The target is a Cellulosilyticum sigma-70 region 4 type 2 protein, or one domain of it: MTIKQKLQRYANLLDQARELEYRIAEIKEHMTSVSSTNFDNMPICHGNNDKLTEALCKLKDLRDKYIELWGKVAEEELEVIDMISKLDYQEQKLIRLHYIDCKPLEEISCILGYTYRHTSRIYKRIYEKLEKMS

The starting binder is a nanobody, numbered sequentially along its chain: QVQLVESGGGLVQAGGSLRLSCAASGRTISNYDMGWFRQAPGKEREFVAVVLWSGGSTDYAHSVKGRFTISRDNAKNTVYLQMNSLKPEDTAVYYCAVRDPDGSDGLGFYWGQGTQVTVSS

Predicted complex (target, then binder):
Amino acid sequence: MTIKQKLQRYANLLDQARELEYRIAEIKEHMTSVSSTNFDNMPICHGNNDKLTEALCKLKDLRDKYIELWGKVAEEELEVIDMISKLDYQEQKLIRLHYIDCKPLEEISCILGYTYRHTSRIYKRIYEKLEKMS
Amino acid sequence: QVQLVESGGGLVQAGGSLRLSCAASGRTISNYDMGWFRQAPGKEREFVAVVLWSGGSTDYAHSVKGRFTISRDNAKNTVYLQMNSLKPEDTAVYYCAVRDPDGSDGLGFYWGQGTQVTVSS
């Protein structure tokens, strides 16, 4: 697995975790706006309130998926942090902006205050450094 | 900005029990997922247990399921790991972790400094 593939795998796992966090928060916000009951502690029960039961079942399903990802995301994050820790601060910032925040190099250049050419040279240098570590 | 301090580690004989504590400061943990990880000498840090803030759901690594119990006390801003039926294979530095997706210092997790657990045969 290449360094680029490892970074992409982590970014994909992180994105899945963030999506589940967003979906869970969205369902809880909707439930809170309709009811003052704390749904986090309610057992899943069958009843005549199909709308509440459906929401509680969906919340449980999303939580089960999220908790399964939690440890995987943390372990992959440690691998990524260890891998990029040998880069200097600006190189690490570029990698985060490009792979984690999904920004193109042109936008990153503006953020970092560099020309596009300079940003591209740093990007190439990062991969050369990372390939030596694998 | 959250800071985590683990305690409760030590030397114990196989079959014994320990209770690890992770005291959080800087933020209340009531809105954050908390977990435990461990790193044995010469190995990568591995997942042990997690407790979600929402609903209190828990999960465990297969190797510790049935022996370890994670819990939280939001009033004390502390998460615990009760470790029973300890084996020499459980020897590691145990780290507490909290997920804060808005944290700028890491990629989304804050880590404690760790506490050493040594299980002798």

The site is largely helical. Target Tyr66, Ile67, Trp70 and Ala74 offer a nonpolar surface, with charged Glu21, Lys28, Arg63 and Glu77 around it, and the nanobody engages it through all three CDRs and part of its framework. Every structure and outcome here is a prediction, with no affinity measurements behind it. Our first baseline is the starting design.

## Variant 1

With Gly35Gln/Leu52Pro/Asp105Pro/Leu107Tyr, the modelled interaction gets much weaker. In the baseline, CDR2's Leu52 rests against target Tyr66 and Ile67, while CDR3's Leu107 lies among target Tyr10, Val80 and Ile81. The prolines may distort their loops, but the variant cannot be placed reliably, so the cause stays open.

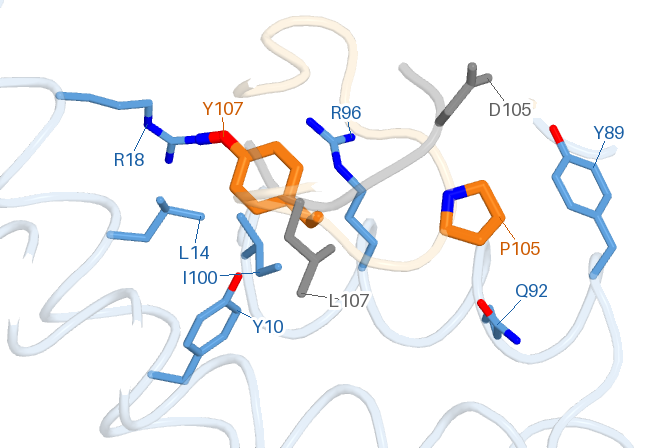
Leu107Tyr and Asp105Pro near target Tyr10, Arg18 and Arg96, with old side chains gray, new ones orange and target residues blue. Each close-up shows one of several predicted models, with close polar atoms joined by dashes; the discussion ignores those that don't recur across predictions.

## Variant 2

Leu52Arg/Asp105Leu is expected to reduce affinity sharply. It puts a charge where Leu52 covers nonpolar target surface, and removes one from Asp105, which only grazes target Arg96. Without a dependable model of the complex, we can't separate the two effects.

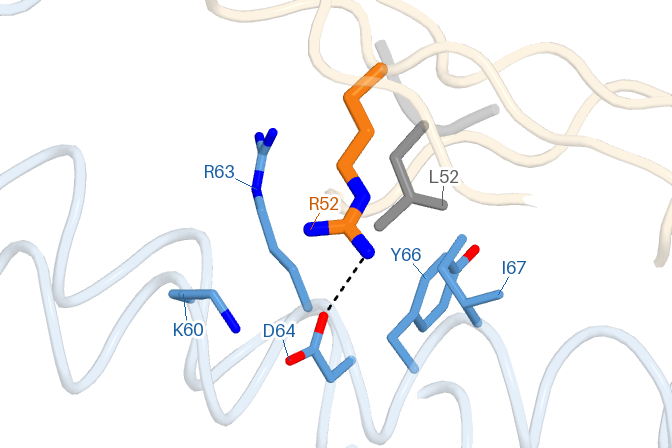
Leu52Arg with target Arg63, Tyr66 and Ile67.

## Variant 3

Gly108Thr/Phe109Trp makes the modelled interface deteriorate badly. Both original CDR3 residues hydrogen-bond to target Glu77 through their backbones, and Phe109 nestles against target Trp70, Val73 and Ala74. Extra bulk may disturb that fit, though the new arrangement is uncertain.

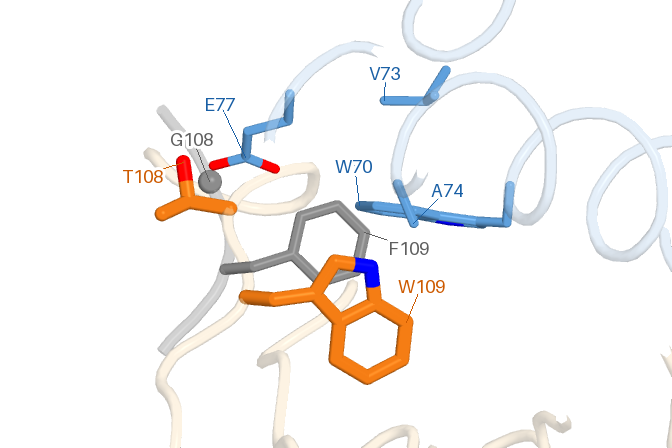
Phe109Trp and Gly108Thr with target Trp70, Ala74 and Glu77.

## Variant 4

Leu52Tyr/Ser54Leu/Gly55Leu/Leu107Glu leaves the modelled interaction far weaker. Leucine cannot reproduce the side-chain hydrogen bonds from binder Ser54 to target Lys28 and Arg63, and Glu107 brings an acid toward target Glu77. Either could hurt, but no trustworthy pose emerges to tell us.

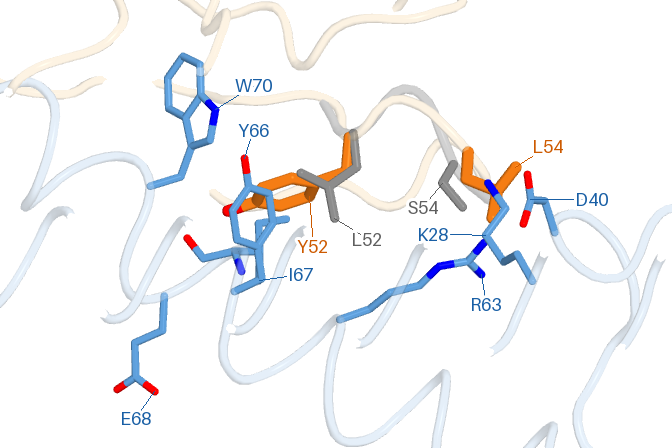
Ser54Leu and Leu52Tyr laid onto the baseline pose, near target Lys28, Arg63 and Tyr66.

## Variant 5

Gly55Leu/Leu107Ser is expected to reduce affinity. Binder Gly55 only brushes the target, whereas Leu107 makes broad contact that a small, polar serine would probably give up. The variant's placement is too uncertain to confirm this.

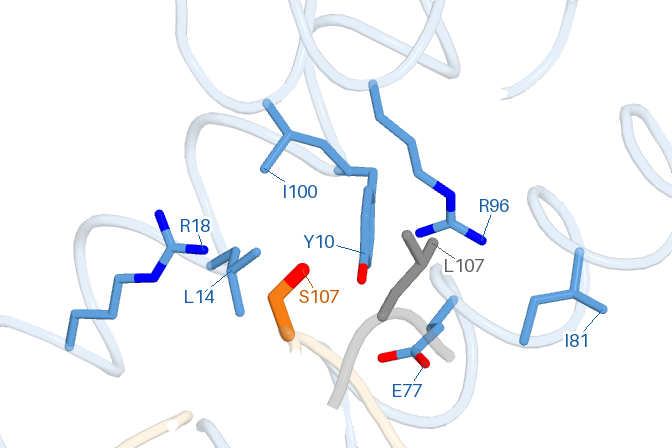
Leu107Ser with target Tyr10, Ile81 and Arg96.

## Variant 6

For Asp59Leu/Gly106Lys, the modelled interface deteriorates severely, again with no reliable pose. Binder Asp59 lies against target Ile67, and the Gly106 backbone hydrogen-bonds to target Arg96. A lysine beside that arginine might be repelled. We still hold the starting design.

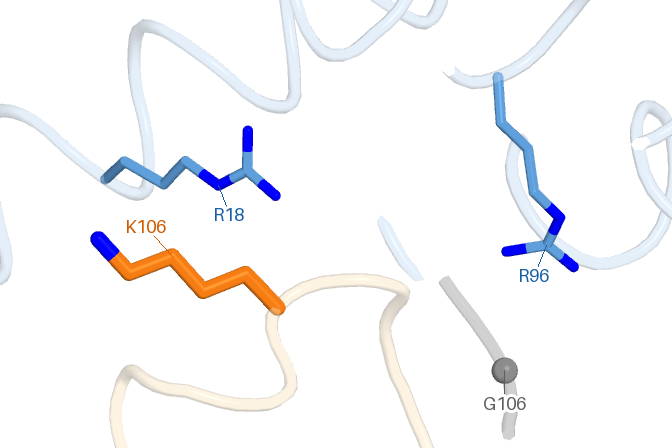
Gly106Lys laid onto the baseline pose, with target Arg18 and Arg96.

## Variant 7

With Met34Ala/Ser57Ala/Asp102Arg/Leu107Tyr, the modelled interaction gets stronger. Binder positions 34 and 57 remain marginal, and 102 has no lasting contact. The conspicuous change is at 107: tyrosine leaves the leucine's site for target Leu14, Arg18, Asp101 and Cys102, with a backbone hydrogen bond to Asp101. A broad ring suits such a mix of nonpolar and charged side chains.

Elsewhere, binder Arg99 loses an unfavorable approach to target Arg18 along with its contact with Trp70, and binder Ser54 loses a hydrogen bond to target Arg63. Tyr107 may contribute, but it isn't isolated, and it also appeared in variant 1. All four substitutions enter the baseline.

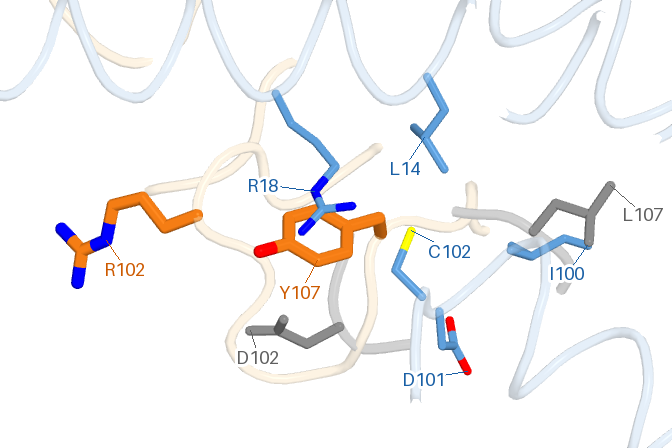
Leu107Tyr and Asp102Arg, with the old binder laid onto the new pose, near target Leu14, Arg18 and Asp101.

## Variant 8

Tyr32Leu/Phe109His is expected to reduce affinity greatly. Binder position 32 has no steady contact either way. His109 keeps the phenylalanine's neighbors and even adds a hydrogen bond to target Glu77. However, binder Tyr107 slips off target Leu14 and Arg18, and binder Arg99 approaches Arg18 again. Perhaps the smaller, more polar ring anchors CDR3 less well, or Tyr32 supports the loops indirectly.

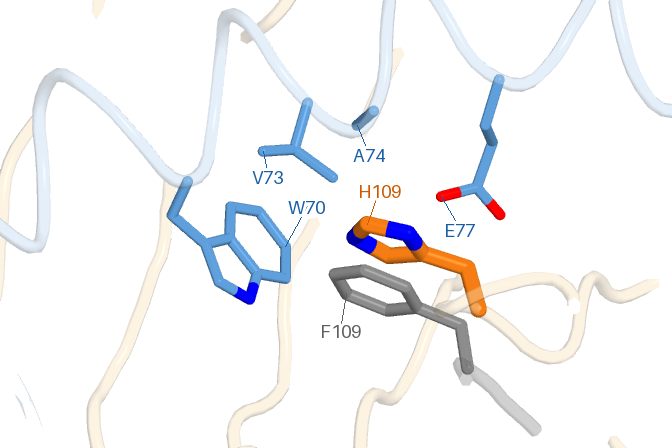
Phe109His with target Trp70, Val73, Ala74 and Glu77.

## Variant 9

Ser104Thr/Gly108Gln leaves the modelled interaction essentially unchanged. Binder position 104 stays clear of the target, and 108 still only skims target Glu77, Ile100 and Asp101. Both seem tolerant of these side chains, and neither substitution is kept.

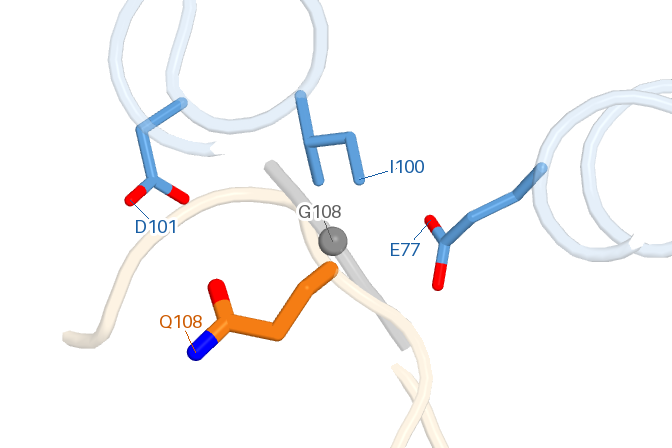
Gly108Gln with target Glu77, Ile100 and Asp101.

## Variant 10

Leu52Arg/Asp105Leu returns on the updated baseline, and the modelled interface deteriorates drastically. Binder Leu52 had been covering target Tyr66 and Ile67, while Asp105 had no lasting contact. The pose is unreliable, and repeating the pair can't tell us which member is responsible.

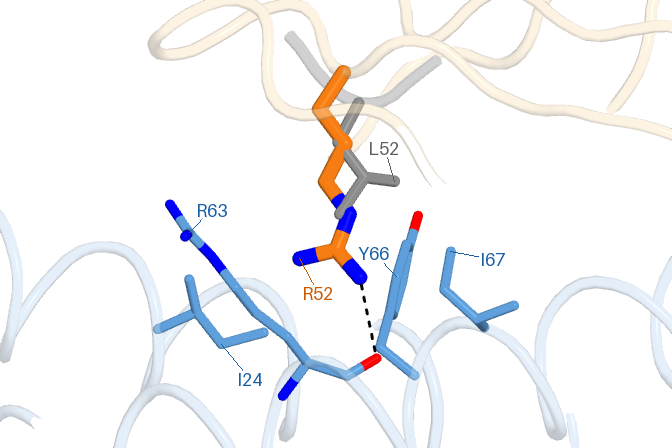
Leu52Arg with target Ile24, Arg63, Tyr66 and Ile67.

## Variant 11

Under Asp33Arg/Val50Tyr/Ala97Ile/Tyr107Trp, the modelled interaction gets very much weaker. Binder Asp33 hydrogen-bonds to target Tyr66, and binder positions 33, 50 and 97 all border target Trp70. Enlarging them together plausibly crowds that ring, although no credible complex is available to show it.

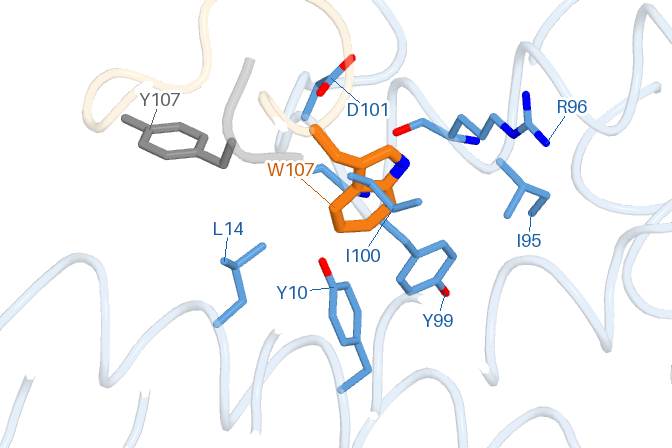
Tyr107Trp laid onto the baseline pose, near target Leu14, Ile100 and Asp101.

## Variant 12

Leu52Arg/Ser54Asp is expected to enhance affinity. Binder Arg52 retains the leucine's contacts with target Tyr66 and Ile67, reaches Ile24, and forms a salt bridge with Glu21. Binder Asp54 replaces a hydrogen bond to target Lys28 with salt bridges to Lys28 and Arg63.

Why does arginine fare differently from variants 2 and 10? It sits near the like-charged target Arg63, so Asp54 may offset that repulsion. Alternatively, Leu105 may have been the trouble all along. We carry both new residues forward.

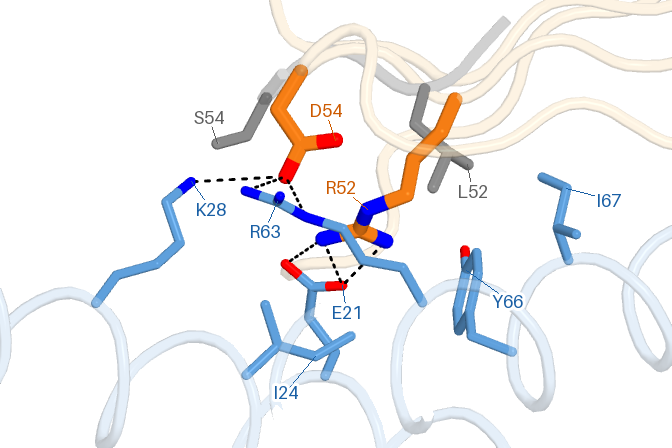
Leu52Arg and Ser54Asp with target Glu21, Lys28, Arg63 and Tyr66.

## Variant 13

Asp33Leu/Asp54Leu/Tyr107Phe/Gly108His makes the modelled interface deteriorate steeply. It strips away the polar groups linking binder Asp33 to target Tyr66 and Trp70, binder Asp54 to target Lys28 and Arg63, and binder Tyr107 to target Arg18. Those losses are a likely explanation, though the variant has no dependable pose.

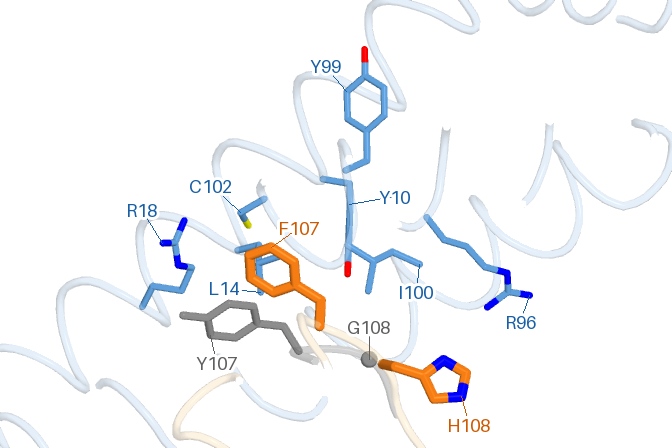
Tyr107Phe and Gly108His laid onto the baseline pose, near target Leu14, Arg18 and Ile100.

## Variant 14

With Ser104Thr/Phe109Tyr, the modelled interface improves. Binder Thr104 makes no steady contact. Tyr109 preserves the phenylalanine's packing and its backbone bond to target Glu77, and adds hydrogen bonds to the backbone of target Trp70 and Ala74. Since Thr104 was part of the neutral variant 9, the new hydroxyl at 109 is the likelier contributor. Both substitutions join the baseline.

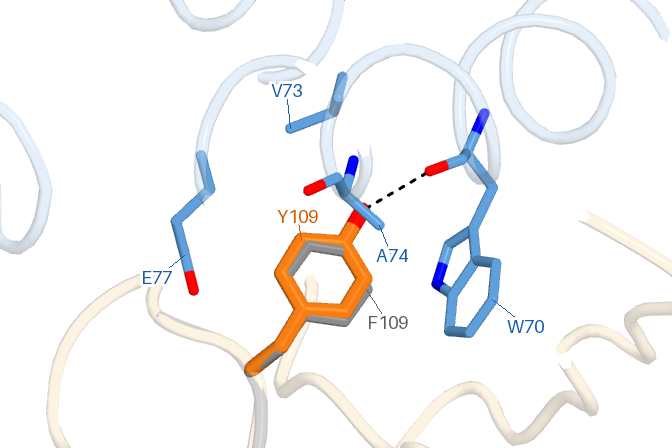
Phe109Tyr with target Trp70, Val73, Ala74 and Glu77.

## Variant 15

Asp59Trp/Arg99Val is expected to reduce affinity heavily. Binder Asp59 lies against target Ile67 and Glu68, where tryptophan may be too large, and valine cannot make binder Arg99's hydrogen bond to target Tyr66. With the pose uncertain, both remain conjectures.

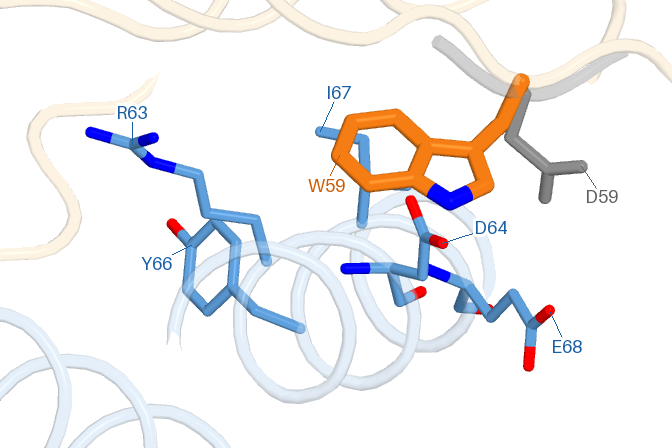
Asp59Trp laid onto the baseline pose, near target Ile67 and Glu68.

## What the target favors

The best design is variant 14, carrying Met34Ala/Leu52Arg/Ser54Asp/Ser57Ala/Asp102Arg/Ser104Thr/Leu107Tyr/Phe109Tyr. Its interface is confidently modelled, and its predicted interaction is far stronger than at the start.

Its sequence is: QVQLVESGGGLVQAGGSLRLSCAASGRTISNYDAGWFRQAPGKEREFVAVVRWDGGATDYAHSVKGRFTISRDNAKNTVYLQMNSLKPEDTAVYYCAVRDPRGTDGYGYYWGQGTQVTVSS

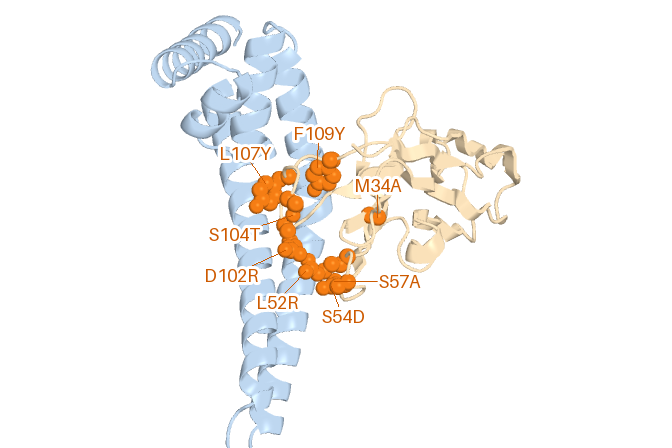
The final complex, with the target pale blue, the binder pale orange and side chains that differ from the start as orange spheres.

The predictions favor a nonpolar core of binder Phe37, Phe47, Val50 and Trp111 over the target helix from Ile67 to Leu78, with binder Asp33 and Arg99 hydrogen-bonding to target Tyr66. In CDR2, they favor complementary charges together: Arg52 for target Glu21, and Asp54 for target Lys28 and Arg63. In CDR3, they favor rings that both pack and hydrogen-bond: Tyr107 by target Leu14 and Arg18, and Tyr109 by target Trp70 and Ala74.

They argue against crowding target Trp70, putting nonpolar side chains at binder positions 33, 54, 59 or 99, and placing a small or acidic residue at 107. Because substitutions always came in groups, these preferences remain inferences about the individual positions.